# Designing a nanobody against the HicA toxin: side chains at a mixed greasy and acidic surface

## The chemical problem

The target was HicA from an Actinomycetes bacterium, the toxin half of a toxin–antitoxin pair; the sequence used may be a single domain of it. Structures and outcomes alike were computed by a structure-prediction model, and no assay measured any binding.

Target sequence: MKKIEKSLRNLRNNPENAQFAELLAVCVYFFGKPHRHGGSHIVFRTGLLEDPRIVIQARGKSAMGYQVRQLLMLIDKMERDSSHD

The site combines two kinds of surface. Tyr29, Phe30, Phe31, Leu8 and Met78 of the target offer greasy and aromatic area, while its Glu5, Glu79, Asp81 and Asp85 bring negative charge close by. A binder therefore has to bury nonpolar side chains without leaving the acids unanswered.

The starting binder was a nanobody, a single antibody domain that reaches its target mainly through three loops, CDR1 to CDR3. Its residues are numbered sequentially along the chain.

Starting binder sequence: QVQLVETGGGLVQAGGSLRLSCAASGRAAYRNVMAWFRQAPGTEREFVALIYKDGDTAYADSVKGRFVISRDNDKNMAYLQMNSLKSEDTAIYYCGAGFALVGLDIERLMKRLYWGQGTQVTVSS

In silico complex, binder last:
Amino acid sequence: MKKIEKSLRNLRNNPENAQFAELLAVCVYFFGKPHRHGGSHIVFRTGLLEDPRIVIQARGKSAMGYQVRQLLMLIDKMERDSSHD
Amino acid sequence: QVQLVETGGGLVQAGGSLRLSCAASGRAAYRNVMAWFRQAPGTEREFVALIYKDGDTAYADSVKGRFVISRDNDKNMAYLQMNSLKSEDTAIYYCGAGFALVGLDIERLMKRLYWGQGTQVTVSS
Repeated sequence: MKKIEKSLRNLRNNPENAQFAELLAVCVYFFGKPHRHGGSHIVFRTGLLEDPRIVIQARGKSAMGYQVRQLLMLIDKMERDSSHD
Repeated sequence: QVQLVETGGGLVQAGGSLRLSCAASGRAAYRNVMAWFRQAPGTEREFVALIYKDGDTAYADSVKGRFVISRDNDKNMAYLQMNSLKSEDTAIYYCGAGFALVGLDIERLMKRLYWGQGTQVTVSS
């Protein structure tokens, strides 16, 4: 099983207690290397018109739950758009 | 509207090189995988190479060591450098863009790709 598959499942199963390292890894997997604009925020360009950026920030070792939920909603949107059935 | 455009095909002698380019726009531009497939007359479309947005790659065994896939995420471009070309490489080369969540499954990916119109590569001996 690919490590990213496990990380994505972990984020989906428990977004409120997710590790920042896993959130970051999943973002890099989907969006590539981040664009940093200074400060503590890490920014990814999504290529989506409605949601052009995702911003994440660590709280210690933890991810912020709302950022995890934002990522998961974006991934679900991308899945729906990729279905041609 | 065409979302993937291939360029760089042509006629080349065996042992030569070509570089294919693929420009993605629209929904294809935000897919996390860009890939090259090829189809020779009388055959099924076959996998050549793919690249994820994070830079990870995979190749068909028949092209390993000869072909190199790369991408420019800022320009939504993918490239296929084809070296040491053989007559067996003659085919229409198609660029695809798709979304891969869980493990690489080429057949499932093919069903979910946006496809370009293809570019002919002909390798003469």

In the starting model, CDR1 and CDR3 covered the helical and acidic parts of the site, and CDR2 lay against the target's Val28–Phe31 stretch. Each candidate below was compared with the current lead, meaning the best design up to that point.

## Leu101Ala

The first replacement shortened a CDR3 side chain. In the starting binder, Leu101 packed against the target's Phe30 and Glu79.

Given Leu101Ala, the candidate was expected to equal the current lead in binding the target, so the starting design stayed in place. Ala101 kept its contact with Glu79 but lost the one with Phe30. Leucine's extra bulk probably contributed little here.

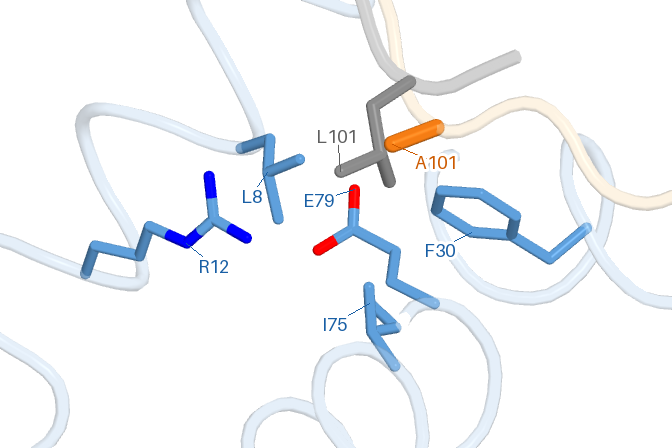
Close-up of Leu101Ala near target residues Leu8, Arg12, Phe30, Ile75 and Glu79, with the old side chain in gray, the new one in orange and the target's residues in blue. Here and below, any dashes link polar atoms that lie close in one sampled model; the discussion ignores those that don't recur across predictions.

## Phe99Leu/Tyr114Leu

Two CDR3 aromatics were replaced together. The binder's Phe99 packed on target residues Phe30, Met78 and Glu79, whereas its Tyr114 had no steady contact with the target.

The Phe99Leu/Tyr114Leu candidate was a keeper, predicted to bind the target far better, and it became the current lead. Leu99 held all three of the old contacts and added Ser82; Leu114 only grazed Asp85. These small shifts do not account for so large a gain, and the pair leaves open which replacement mattered.

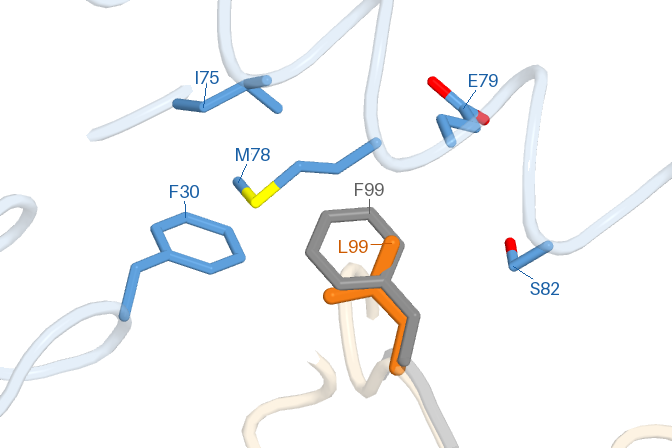
Close-up of Phe99Leu, with target residues Phe30, Ile75, Met78, Glu79 and Ser82.

## Arg27Trp

Arg27 sits in CDR1. In the current lead its side chain hydrogen-bonded to the backbone of the target's Asp81 and formed a salt bridge with Asp85. Tryptophan put a large, uncharged aromatic in its place.

The short version for Arg27Trp: likely much worse binding. The lead was unchanged. The model found no reliable placement for Trp27, so its contacts cannot be read. A plausible reason is the loss of positive charge beside two aspartates.

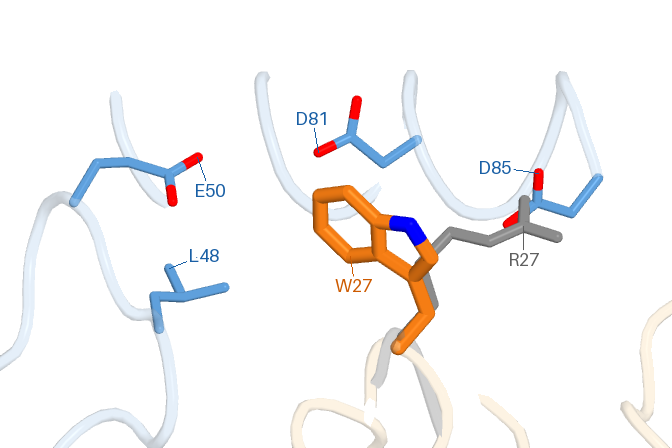
Close-up of Arg27Trp, with target residues Leu48, Glu50, Asp81 and Asp85.

## Arg27Lys

The same arginine, with the same contacts to the target's Asp81 and Asp85, was next replaced by lysine, which is also positively charged.

With Arg27Lys, the binder's complex with the target was predicted to form as readily as before, and the lead stayed as it was. Lys27 kept the salt bridge with Asp85 but gave up the hydrogen bond to Asp81. Positive charge appears to be the feature that counts at this position.

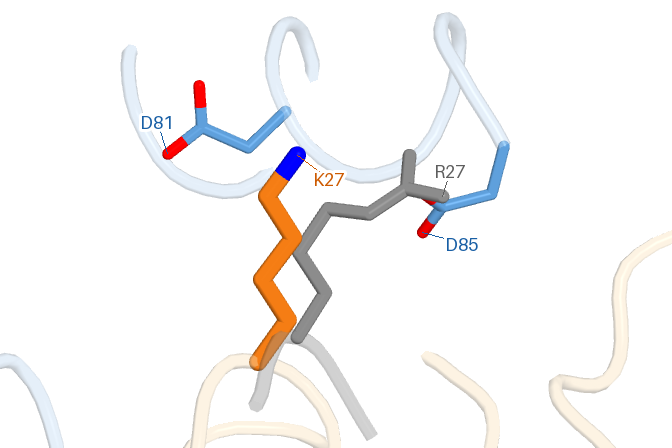
Close-up of Arg27Lys, with target residues Asp81 and Asp85.

## Ala100Asn/Leu114Phe

This candidate changed two CDR3 positions. Ala100 made a hydrogen bond from its own backbone to the target's Tyr29, and Leu114 lightly touched Asp85.

Upon Ala100Asn/Leu114Phe, the complex with the target was predicted to form less readily, and the candidate was set aside. Asn100 preserved the backbone hydrogen bond, and Phe114 packed more fully on Asp85. The contacts therefore do not explain the decline, nor can it be assigned to either replacement.

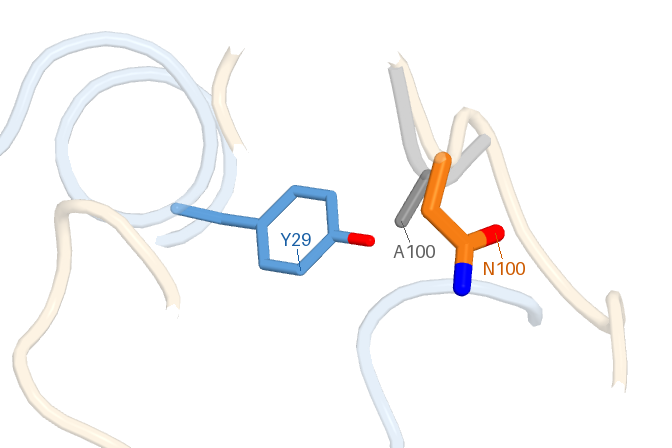
Close-up of Ala100Asn, with target residue Tyr29.

## Val102Arg/Leu114His

Val102, near the tip of CDR3, packed on the target's Glu5, and Leu114 still grazed Asp85. Both received side chains that can carry positive charge, arginine always and histidine sometimes.

Predicted binding with Val102Arg/Leu114His worsened sharply, and the lead was retained. Neither new side chain had a dependable position in the model. Opposite charge near Glu5 and Asp85 was evidently not sufficient, though the pair does not show which replacement did the harm.

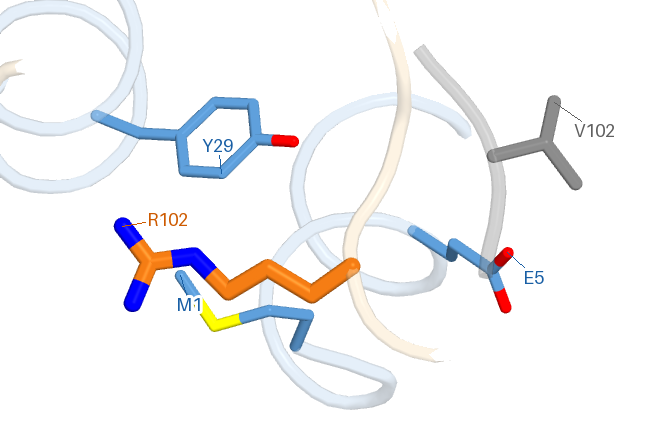
Close-up of Val102Arg, the candidate laid onto the earlier design's pose, with target residues Met1, Glu5 and Tyr29.

## Asn32Tyr

Asn32, in CDR1, packed on the target's Phe30. Tyrosine offered a much larger, aromatic side chain at the same place.

Given Asn32Tyr, the candidate was expected to fall far short of the current lead in binding the target, and it was not carried forward. Tyr32 could not be placed with confidence. The added bulk may simply not fit against Phe30.

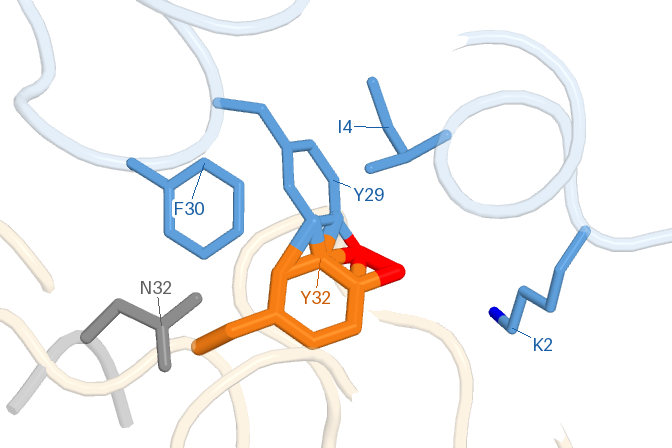
Close-up of Asn32Tyr, with target residues Lys2, Ile4, Tyr29 and Phe30.

## Tyr30His/Leu101Phe

In CDR1, Tyr30 packed on the target's Gly47 and Leu48 and hydrogen-bonded to Asp81. In CDR3, Leu101 lay against Phe30 and Glu79. One became histidine, the other phenylalanine.

The Tyr30His/Leu101Phe candidate was a drop, predicted to bind the target far worse. The lead did not change. No trustworthy contacts emerged for either new residue. Histidine has less nonpolar surface than tyrosine, which may have hurt, but the two effects cannot be separated.

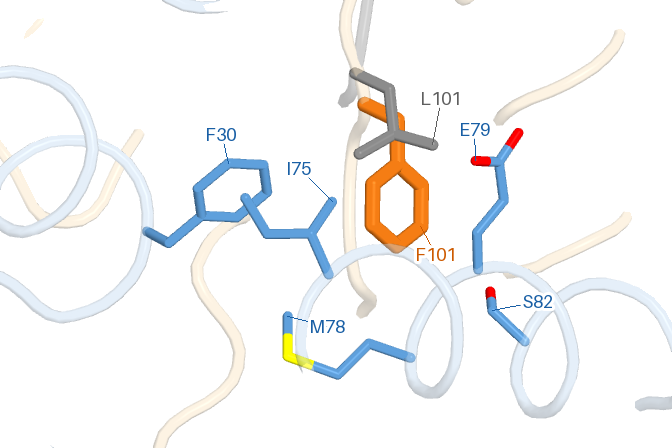
Close-up of Leu101Phe, with target residues Phe30, Ile75, Met78, Glu79 and Ser82.

## Val102Asn

Val102 was tested again, now alone, with asparagine: similar in size to valine, but polar and uncharged. The valine packed on the target's Glu5.

The short version for Val102Asn: likely no change in binding, and the lead held its place. Asn102 still packed on Glu5, and Leu114 made firmer contact with Asp85. The position seems to tolerate a modest polar side chain, perhaps because asparagine fills much the same space.

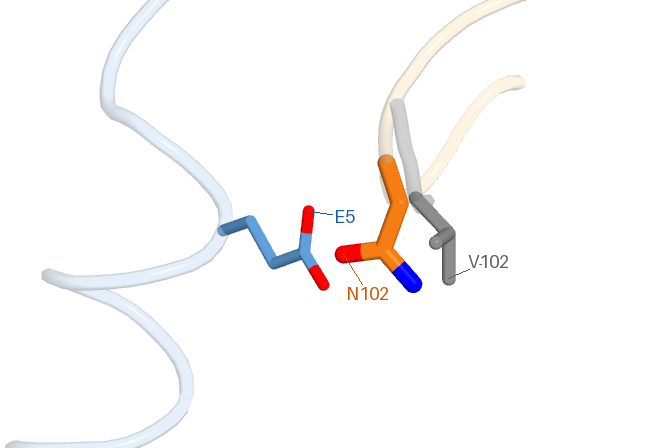
Close-up of Val102Asn, with target residue Glu5.

## Arg31Tyr/Leu99Ala

This candidate joined CDR1 to CDR3. Arg31 packed on the target's Ser82 and formed a salt bridge with Asp85; Leu99 packed on Phe30, Met78, Glu79 and Ser82.

With Arg31Tyr/Leu99Ala, the binder's complex with the target was predicted to form more readily, and this candidate became the current lead. Tyr31 packed on Met78, Asp81, Ser82 and Asp85, while its side chain hydrogen-bonded to the backbone of Asp81 and Ser82 and to Asp85. Ala99 kept only Met78. Arg27 now also packed on Asp81, and Leu114 on Asp85. Tyrosine can pair ring packing with hydrogen bonding, a likely advantage here, though the gain belongs to the pair.

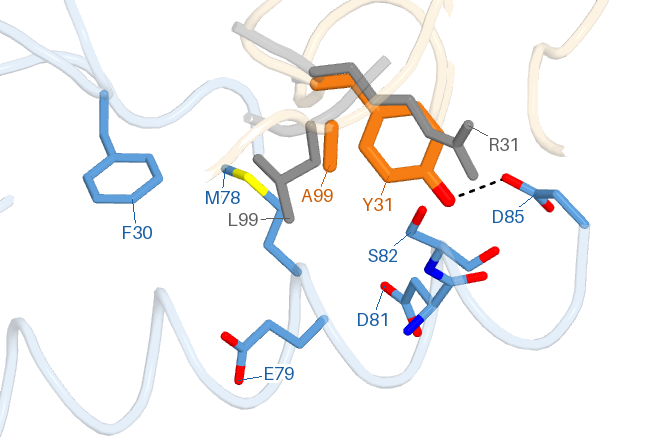
Close-up of Arg31Tyr/Leu99Ala, with target residues Phe30, Met78, Glu79, Asp81, Ser82 and Asp85.

## Ala29Ser/Leu101Phe

Ala29, in CDR1, brushed the target's Gly47, and Leu101 packed on Phe30 and Glu79. Serine added a small polar group to the first; phenylalanine enlarged the second.

Upon Ala29Ser/Leu101Phe, the complex with the target was predicted to form less readily, so the lead remained. Ser29 touched Gly47 as faintly as before, and Phe101 gained Ile75 and Met78 beside the old contacts. More contact did not bring better predicted binding, and the model offers no clear reason.

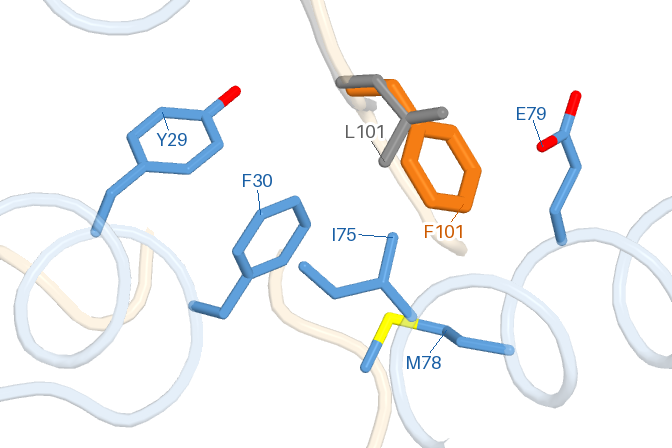
Close-up of Leu101Phe, with target residues Tyr29, Phe30, Ile75, Met78 and Glu79.

## Asn32Val/Lys53Leu

Two polar binder residues facing the target's aromatics were made nonpolar. Asn32 packed on Phe30; Lys53, in CDR2, packed on Phe30 and Phe31.

Predicted binding with Asn32Val/Lys53Leu worsened greatly, and the candidate was discarded. The model gave no secure position for Val32 or Leu53. Greasy side chains facing phenylalanines were evidently not enough, but the share of each replacement is unknown.

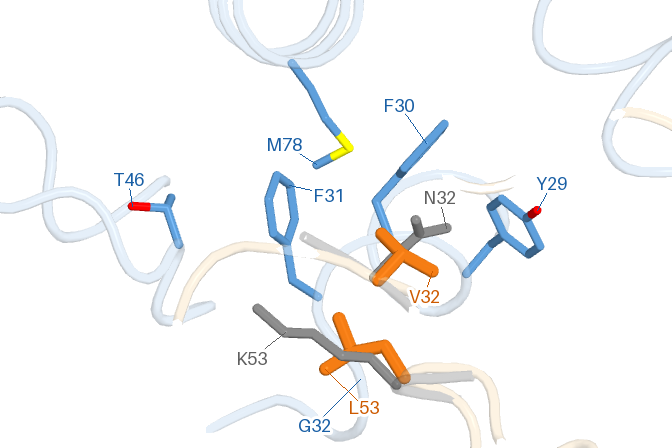
Close-up of Asn32Val/Lys53Leu, the candidate laid onto the earlier design's pose, with target residues Tyr29, Phe30, Phe31, Gly32, Thr46 and Met78.

## Tyr31Arg

Here arginine returned to position 31 while Ala99 stayed. The lead's Tyr31 packed on the target's Met78, Asp81, Ser82 and Asp85 and hydrogen-bonded to the last three.

Given Tyr31Arg, the candidate was expected to fall far short of the current lead in binding the target, and Tyr31 was kept. Arg31 had no credible placement. With Ala99 present, arginine's charge apparently could not replace tyrosine's combination of ring and hydroxyl.

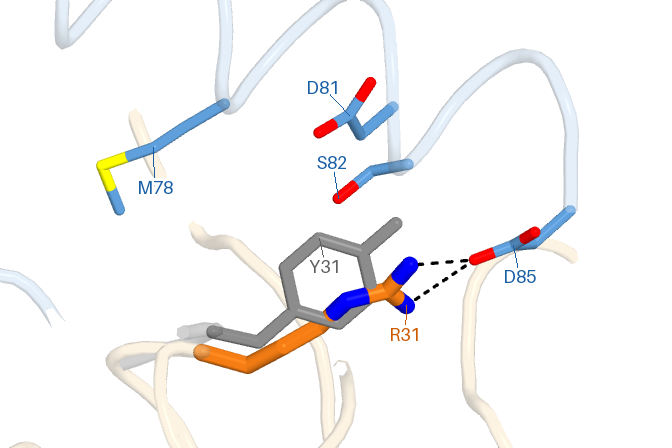
Close-up of Tyr31Arg, with target residues Met78, Asp81, Ser82 and Asp85.

## Val102Pro

Val102, still packed on the target's Glu5, was replaced by proline, a compact, nonpolar and conformationally restricted residue.

The Val102Pro candidate was a keeper, predicted to bind the target better, and it became the current lead. Pro102 packed on Ile4, Glu5, Leu8, Tyr29 and Phe30. Its nonpolar ring probably suits this largely greasy surface.

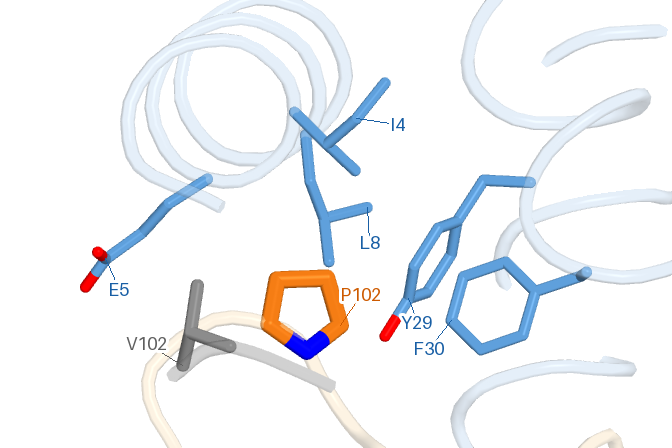
Close-up of Val102Pro, with target residues Ile4, Glu5, Leu8, Tyr29 and Phe30.

## Tyr31Arg beside Pro102

The arginine replacement was repeated in the new lead, where Tyr31 had the same packing and hydrogen bonds to the target's Asp81, Ser82 and Asp85, along with its Met78 contact.

The short version for Tyr31Arg in this setting: likely much worse binding. The lead was kept. Arg31 only skimmed Asp81 and Ser82. Elsewhere, Tyr30 and Ala99 lost Met78, and the binder's Asp74 lost its salt bridge with the target's Arg45. Again, positive charge alone seems a poor substitute for tyrosine.

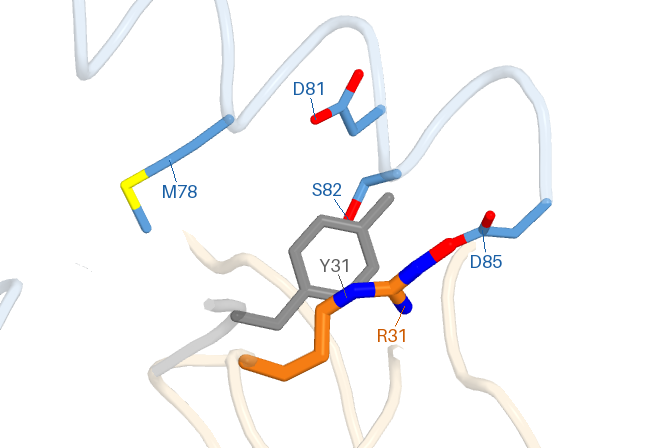
Close-up of Tyr31Arg, with target residues Met78, Asp81, Ser82 and Asp85.

## Ala28Thr/Ala99Leu

Ala28, in CDR1, had no steady contact with the target, and Ala99 packed on Met78. Threonine and leucine made both side chains larger.

With Ala28Thr/Ala99Leu, the binder's complex with the target was predicted to form less readily, and the lead stood. Thr28 remained without steady contact. Leu99 reached Phe30, Met78 and Ser82, but Tyr31 lost its packing on Met78 and Asp81 and its hydrogen bond to Asp81's backbone. The larger leucine may crowd Tyr31, though Thr28 was changed too.

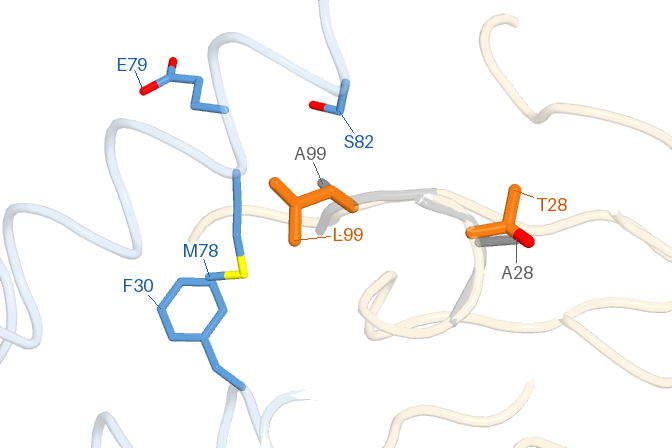
Close-up of Ala99Leu/Ala28Thr, with target residues Phe30, Met78, Glu79 and Ser82.

## Ala28Thr/Tyr31Arg

The last candidate paired the threonine at position 28, where alanine had no steady contact, with arginine in place of Tyr31 and its contacts to the target's Met78, Asp81, Ser82 and Asp85.

Upon Ala28Thr/Tyr31Arg, the complex with the target was predicted to form far less readily, and the lead was not displaced. Thr28 touched Gly47 lightly, while Arg31 made no steady contact. Arg27 lost both Asp81 and Asp85, and Ala99 lost Met78. Loss of tyrosine's packing and hydrogen bonds is the likelier cause, given the same direction in both earlier tests.

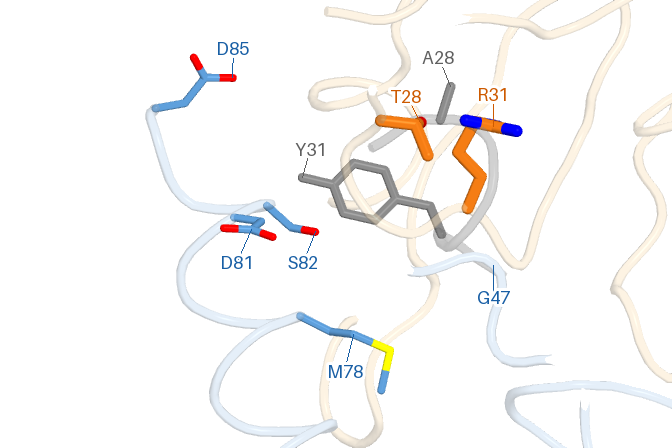
Close-up of Tyr31Arg/Ala28Thr, with target residues Gly47, Met78, Asp81, Ser82 and Asp85.

## The final design

The best design overall was the Val102Pro candidate, which also carried Arg31Tyr, Phe99Ala and Tyr114Leu relative to the start. It was predicted to bind far better than the starting nanobody.

Final binder sequence: QVQLVETGGGLVQAGGSLRLSCAASGRAAYYNVMAWFRQAPGTEREFVALIYKDGDTAYADSVKGRFVISRDNDKNMAYLQMNSLKSEDTAIYYCGAGAALPGLDIERLMKRLLWGQGTQVTVSS

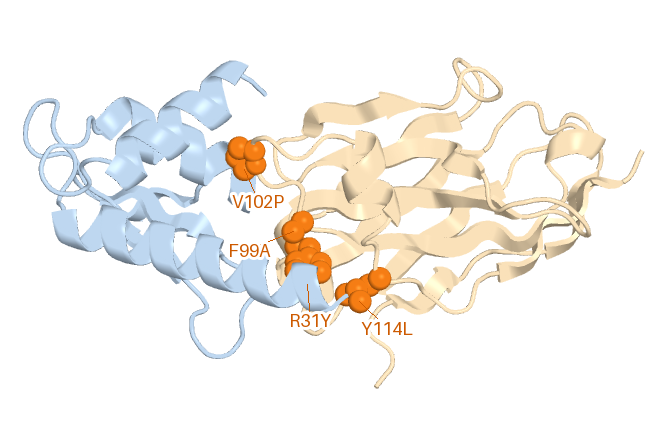
The whole final complex, with the target in pale blue, the binder in pale orange and the side chains that differ from the start as orange spheres.

## What this target wants from a binder

The predictions favor a CDR1 that answers the acidic edge precisely. Position 27 wants positive charge facing the target's Asp81 and Asp85: lysine served as well as arginine, and tryptophan did not. Position 31 wants tyrosine when position 99 is alanine; arginine did much worse in all three tests against that background. Position 99 seems best kept small beside Tyr31, although leucine's return was tested only together with Ala28Thr.

Position 102 favors compact proline against Ile4, Glu5, Leu8, Tyr29 and Phe30. Asparagine merely matched valine, and arginine is best avoided, with the caution that it was tried alongside Leu114His. At position 101, leucine is a sound choice. Alanine equalled it in the starting design, while phenylalanine appeared only in pairs that did worse.

Asn32 is best left alone, since tyrosine was much worse and valine failed together with Lys53Leu. Tyr30 and Lys53 also merit keeping, on less certain evidence, because their replacements were never isolated. Ala100 supplies a backbone hydrogen bond to Tyr29, and asparagine there brought no evident benefit. Tyr52, Asp54 and Asp74 make contacts in the final model but were never varied.

Across the site, the predictions reward side chains matched to their immediate surroundings. Added bulk, added grease or an opposite charge did not reliably help, even where it created new contacts.